# Editing a minibinder against a HicB antitoxin

A tyrosine sat on one strand of the binding site, offering a broad aromatic face near a glutamate and an exposed strand edge. The site belonged to a bacterial HicB family antitoxin from a type II toxin-antitoxin system, and its partner was a 65-residue minibinder. All structures and binding outcomes here were computed, not measured.

Target: MQYTMVTEKSPGNYAAYAPDLPDCIATGATREETVWEMRRALAFHVESLREHGEPVPEPRCIATMVNVAAHARSIDHLVLQTRIESVAYRGK

Starting binder: SGFIPLPREGDEERMREFKRQVRAFGRDELEVVLRVLRHILARASGDMAKALRRMIRFIEELLAQ

Computed backbone of the complex, before any changes:
């Protein structure tokens, strides 16, 4: 059984949660440590739900990485370039 | 590092435990936990949202010190 984990980073710390099981969070100094803590947290929470006869939520959240084009590289490149320039960007 | 069970509204014992745990955190830990709680709050409603707002306010007060 696999649940999606979402991680936030700060300078030297990480925190994470699982969108389908938001009843705990995990923290760590590294990404690997935070994953390890999240696995423990999720296992503990799922076992608690089962012990109390409560349903275990299905993993429904999916995380996908998408590329955001900086420059158009398709045959529609002029149209895409115009759209990119009209979208407000921050922090150049 | 660790994991932190999140209190539900009405579970004052778990809320006290949450507060005790986060008081031991450094500023960087508090800031990243705060961002995560805000993400969870964005999808929460009812009693869960109420408990999350209490947790967030407590951490905001710690960061203001």
């Amino acid at each position: 059984m696999q649940y999606t984990m979402v991680t936030e980073k700060s300078p030297g710390n990480y925190a994470a949660y699982a969108p389908d099981l938001p009843d705990c969070i995990a923290t760590g100094a590294t990404r690997e440590e935070t994953v390890w803590e999240m696995r423990r947290a999720l296992a503990f929470h799922v076992e608690s739900l089962r012990e109390h006869g409560e349903p275990v939520p299905e993993p429904r959240c999916i995380a996908t990485m998408v590329n955001v084009a900086a420059h158009a590289r398709s045959i529609d490149h002029l149209v895409l370039q115009t759209r990119i320039e009209s979208v407000a960007y921050r922090g150049k | 590092s660790g994991f932190i069970p999140l209190p539900r509204e009405g579970d004052e014992e778990r809320m006290r435990e949450f507060k005790r745990q986060v008081r031991a955190f450094g500023r960087d830990e508090l800031e990243v936990v705060l961002r995560v709680l805000r993400h969870i709050l964005a999808r929460a409603s009812g009693d869960m949202a109420k408990a999350l707002r209490r947790m967030i306010r407590f951490i905001e007060e710690l960061l203001a010190q």

The binder paired a short strand with that edge and laid its second helix across the target's sheet. Each design was made from the running best and compared with it. Edited residues always belong to the binder.

## 1. V33A and V36L

Both valines lay in the second helix. V33 touched target I25, while V36 nestled among target E8, A15, A16, Y17 and I25. Predicted binding was much weaker, and no reliable pose emerged. Shrinking one side chain while enlarging the other may have spoiled the helix's fit.

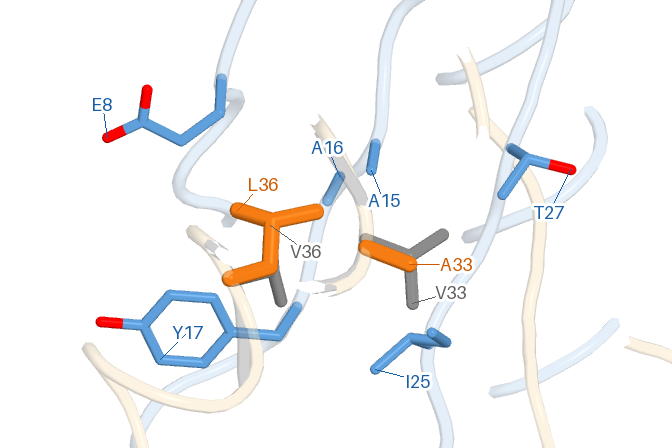
V33A and V36L, overlaid on the earlier pose near target A15, Y17 and I25, with old side chains gray, new ones orange and target residues blue. Each close-up shows one of several predicted models, with close polar atoms joined by dashes; the discussion ignores those that don't recur across predictions.

## 2. R43L

R43, farther along that helix, only grazed target P19. The predicted effect was neutral, and the edit was dropped. Leucine merely brushed target Y17 and P19, suggesting a peripheral position.

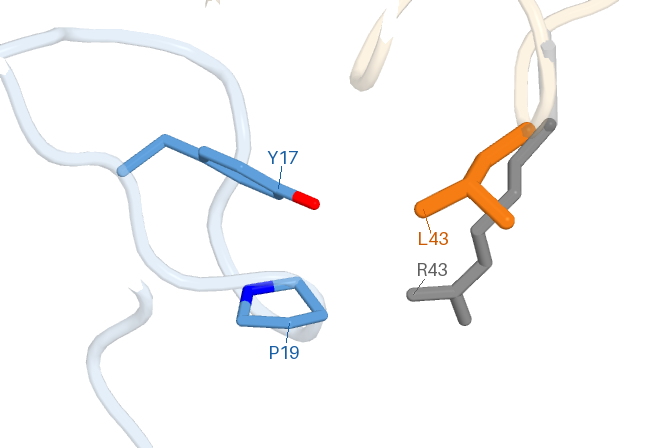
R43L beside target Y17 and P19.

## 3. E29L and H39F

In the same helix, E29 rested against target N13, and H39 touched target Y17 and hydrogen-bonded to target E8. The pair underperformed badly in silico. L29 added contact with target T27, but F39 kept only Y17. Phenylalanine cannot hydrogen-bond to a carboxylate, a plausible cost, although either edit could have been responsible.

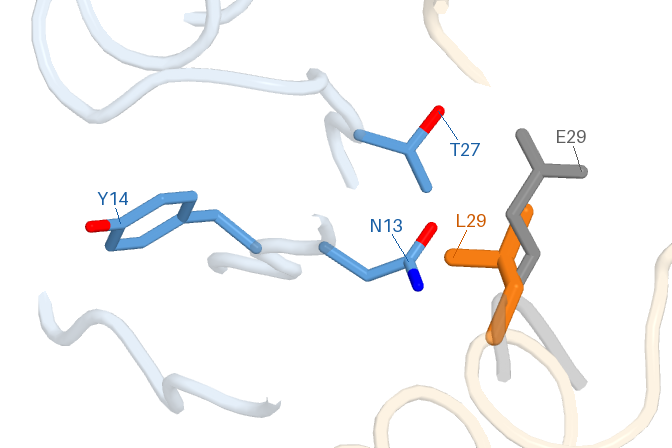
E29L near target N13, Y14 and T27.

## 4. R8Y and R35E

Loop residue R8 formed a salt bridge with target D23, and helical R35 leaned on target E8. The predicted effect was strongly negative, leaving the binder's placement uncertain. Both edits removed positive charge beside acidic residues, and E35 probably added repulsion.

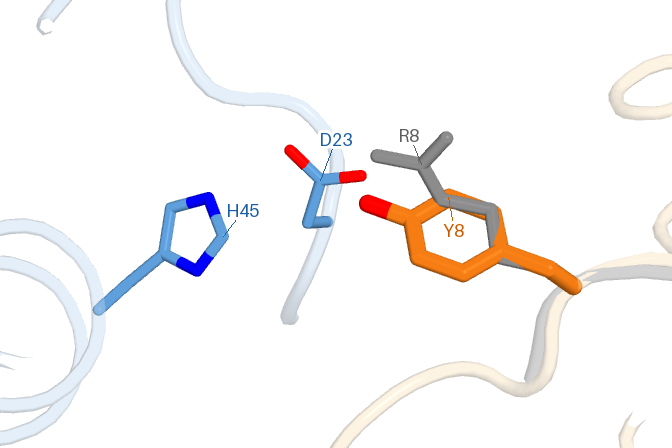
R8Y, overlaid on the earlier pose near target D23 and H45.

## 5. E29K and V36Y

These edits reversed the charge beside target N13 and enlarged the valine facing target A15, Y17 and I25. They were predicted to weaken binding sharply, and the model found no convincing arrangement. Tyrosine may have been too bulky, though the lysine's share was unresolved.

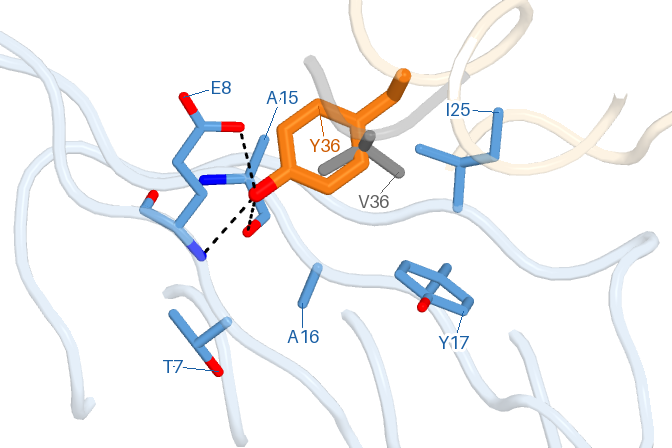
V36Y among target E8, A15, Y17 and I25.

## 6. H39R

This time the histidine contacting target E8 and Y17 was changed alone. Predicted binding was stronger, and the design became the running best. R39 retained both neighbors and formed a salt bridge with E8. Arginine likely suited the spot because its long chain could lie against the ring while its charged tip met the acid.

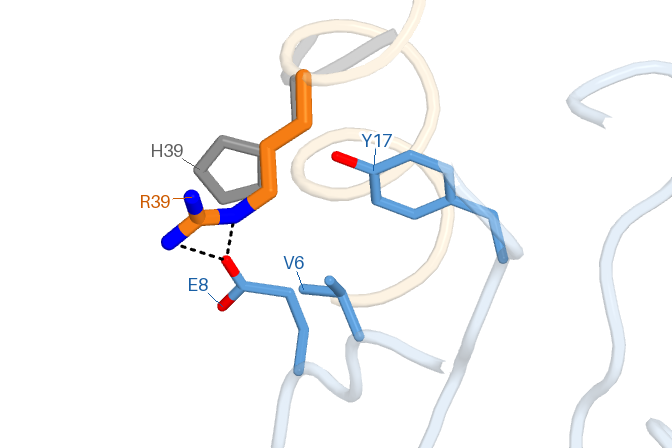
H39R beside target E8 and Y17.

## 7. F3P

F3, in the binder's strand, lay against target A26, R40, A41 and F44. The predicted effect was large and negative. Proline kept only A41, so losing the aromatic ring's coverage of the target helix was the likely cause.

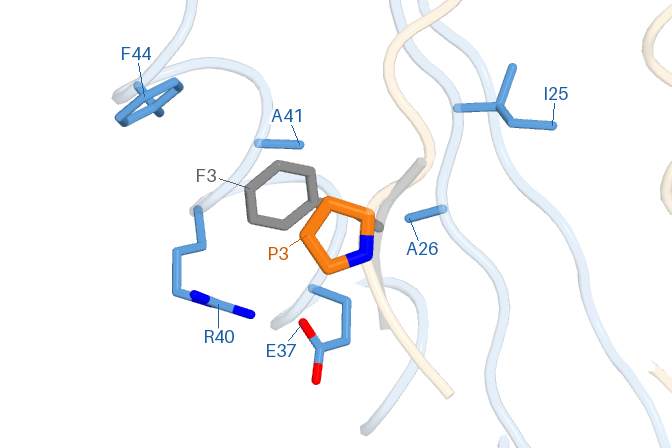
F3P near target A26, R40, A41 and F44.

## 8. F3P and P5M

The same replacement of F3 was combined with an edit to strand residue P5, which scarcely reached target C24 and D23. The pair outperformed the running best in silico, and both edits were carried forward. P3 still touched only target A41, but M5 settled against target C24 and H45. Since F3P alone had been costly, the flexible, hydrophobic methionine evidently more than compensated. M5 alongside the original phenylalanine went untested.

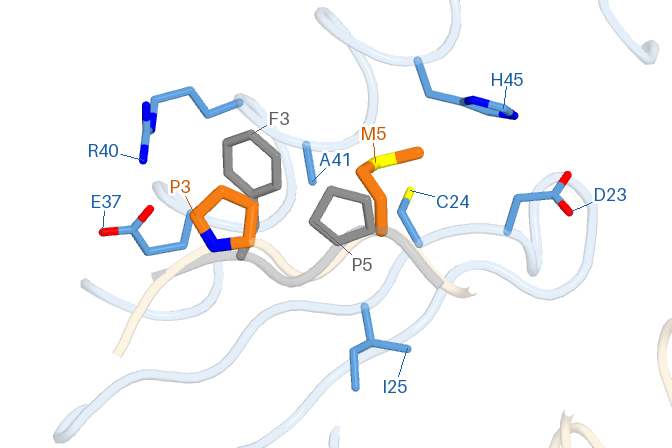
F3P and P5M near target C24, A41 and H45.

## 9. S1G and G2S

At the binder's tip, S1 touched target G28 and hydrogen-bonded to target E33, while G2 paired its backbone with target T27. Predicted binding was essentially unchanged, so neither edit was kept. G1 bonded to E33 through backbone and S2 preserved the T27 pairing, suggesting these side chains mattered little.

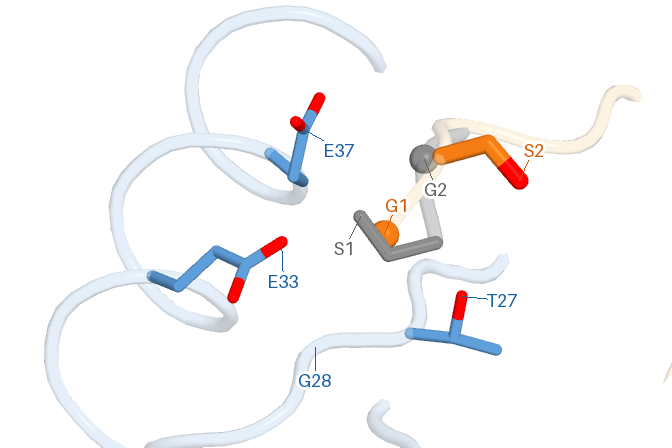
S1G and G2S near target T27, G28 and E33.

## 10. S1G and E29Q

The serine beside target G28 and E33 was again removed, now with an edit to E29, which touched target N13 and hydrogen-bonded to target T27. The design performed about equally in silico and was set aside. Q29 kept N13 but lost the T27 bond, and binder D28 lost its bonds to target S10, G12 and N13. These polar contacts seemed dispensable here.

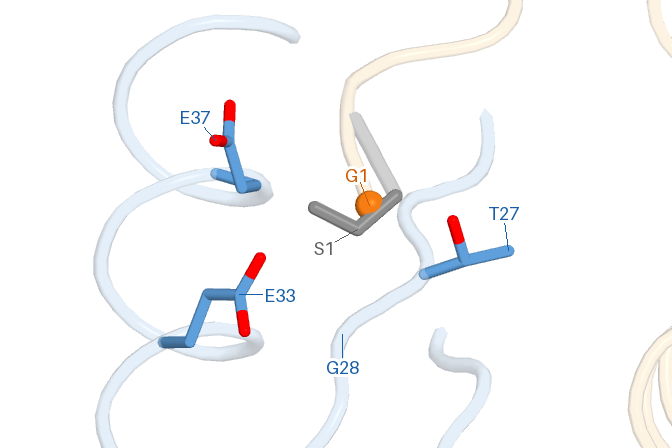
S1G near target T27, G28 and E33.

## 11. I4F

Strand residue I4 met target I25 through both side chain and backbone. Phenylalanine was predicted to weaken binding greatly. F4 preserved those contacts and reached target T27, but binder V36 lost touch with I25. The larger ring may have disturbed the neighboring helix's seating.

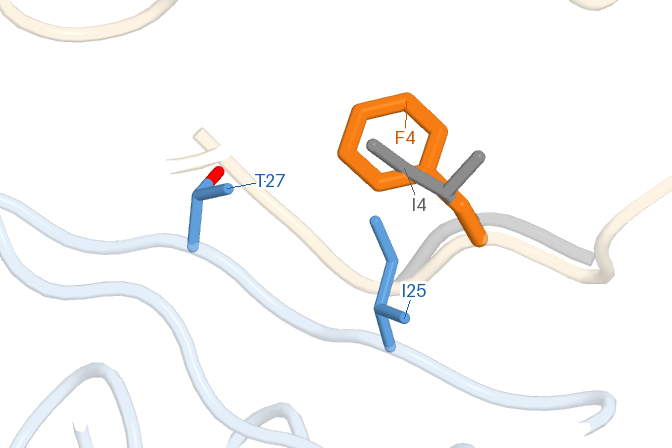
I4F beside target I25 and T27.

## 12. V32L and L34A

In the second helix, V32 contacted target E8, K9, S10, N13, Y14 and A15, whereas L34 had no consistent target partner. The predicted effect was positive, and both edits joined the running best. L32 covered the same patch except K9, A34 stayed clear, and binder E29 gained packing against target T27. Leucine may have filled the space better, but the contacts did not clearly explain the gain, and neither edit was tested alone.

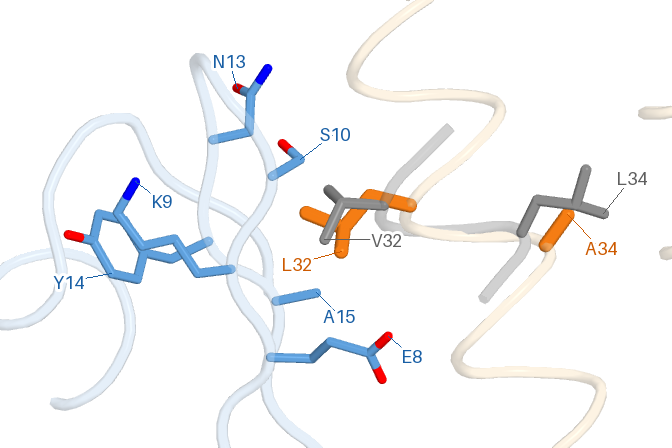
V32L and L34A, with target E8, S10, N13, Y14 and A15.

## 13. L32E and V33E

L32 covered the patch around target Y14 and A15, and V33 now only skimmed target I25 and T27. Predicted binding was far weaker, with no dependable pose. Burying carboxylates against the sheet, close to target E8, was probably unfavorable.

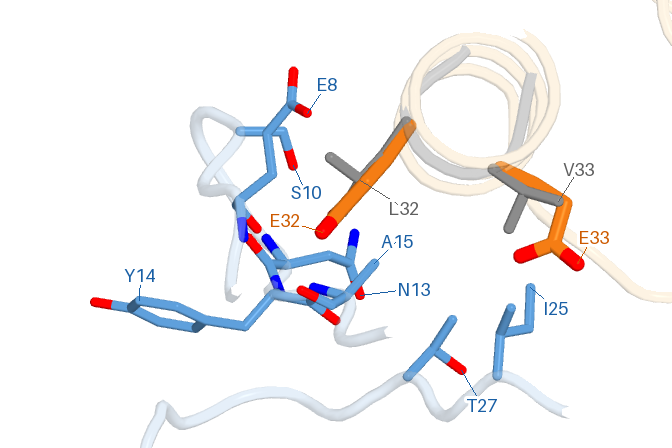
L32E and V33E, overlaid on the earlier pose near target E8, A15 and I25.

## 14. D28Y and E29Q

Helical D28 hydrogen-bonded to target S10, G12 and N13, while E29 contacted target N13 and T27. The pair underperformed by a wide margin in silico. Y28 only brushed target S10, P11 and N13, and Q29 kept just N13. Design 10 had tolerated both Q29 and the loss of D28's bonds, so tyrosine's bulk at this turn was a plausible culprit.

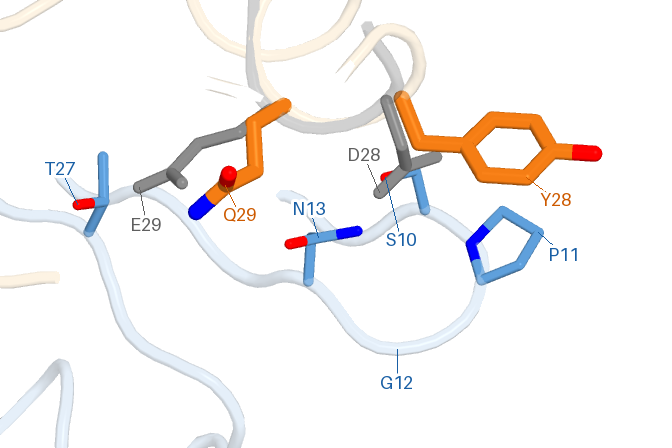
D28Y and E29Q near target S10, P11, G12, N13 and T27.

## 15. V33I and M48V

V33 lightly touched target I25 and T27, and M48, in the third helix, rested on target P22. The predicted effect was heavily negative. I33 packed more fully against I25 and T27, but V48 lost P22 and binder D28 lost its hydrogen bonds. Valine was probably too short at 48, though crowding by I33 could also have contributed.

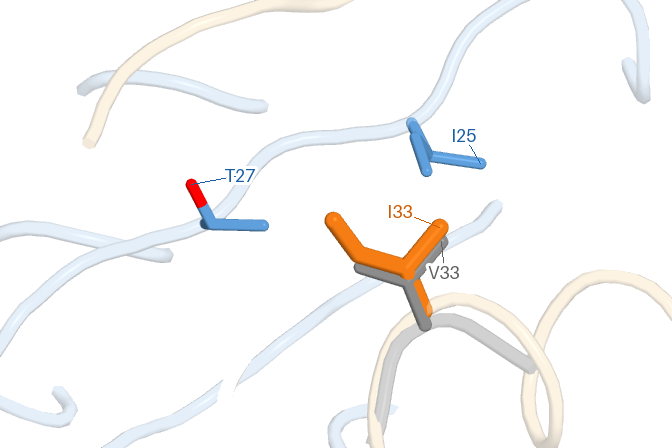
V33I beside target I25 and T27.

## 16. P3E and I4K

P3 now lay against target E37, and I4 still paired with target I25. These edits were predicted to weaken binding severely. The binder shifted, neither new residue held a lasting contact, and backbone pairing with target D23 and T27 disappeared too. Charged side chains likely suited neither the acidic E37 nor the hydrophobic I25.

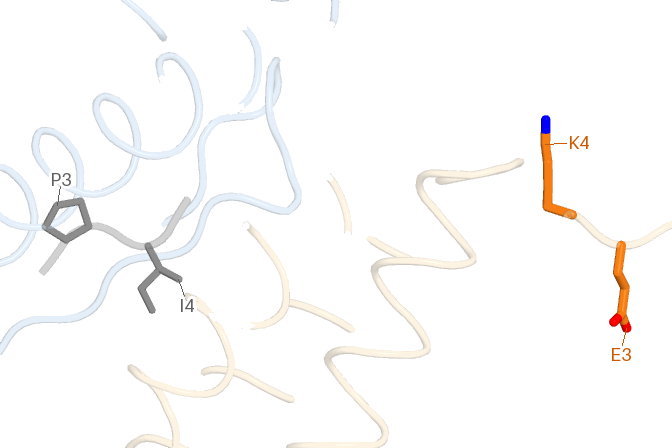
P3E and I4K, with the old binder overlaid on the new pose and no target residue near enough to draw.

## 17. G2E and V36D

G2 paired its backbone with target T27, and V36 touched target Y17. Predicted binding was much weaker, and no pose could be trusted. Aspartate at 36 would bring charge onto a largely nonpolar patch near target E8, a likely penalty, although G2E was not tested separately.

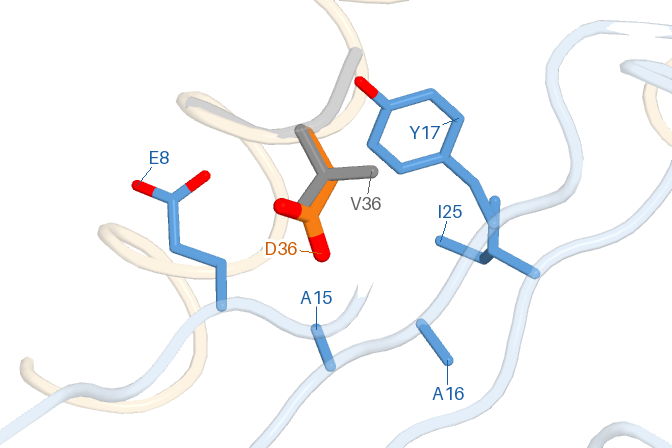
V36D, overlaid on the earlier pose near target E8, A15, Y17 and I25.

## What the target wanted

Design 12 was the overall best, carrying F3P, P5M, V32L, L34A and H39R. It far outperformed the starting binder in silico, and its interface was predicted with confidence.

Final binder: SGPIMLPREGDEERMREFKRQVRAFGRDELELVARVLRRILARASGDMAKALRRMIRFIEELLAQ

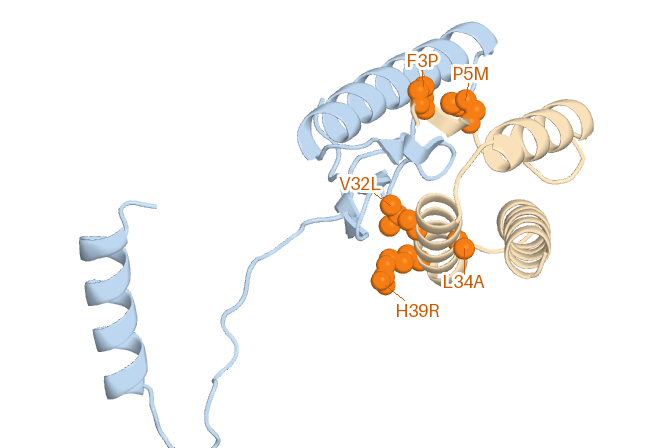
The final complex, with the target pale blue, the binder pale orange and side chains changed from the start as orange spheres.

The predictions favored a binder whose G2, I4 and L6 backbones paired with target T27, I25 and D23. Isoleucine suited position 4 better than phenylalanine, and proline at 3 paid off only with methionine at 5 reaching target C24 and H45.

Across the sheet, the favored design used aliphatic side chains: L32 near target A15, and V36 and I40 on target Y17, with M48 reaching target P22. Arginines met the target's acids, R8 at D23 and R35 and R39 at E8, with the clearest evidence for R39. Small, polar D28 fitted the turn around target S10 to N13, while positions 1 and 43 tolerated the changes tried.

The predictions argued against bulky rings at binder positions 4, 28 and 36, charges in the strand or at 32, 33 and 36, and removing positive charge near target E8 or D23. Most of those warnings came from paired edits, so blame for any single residue remained an inference.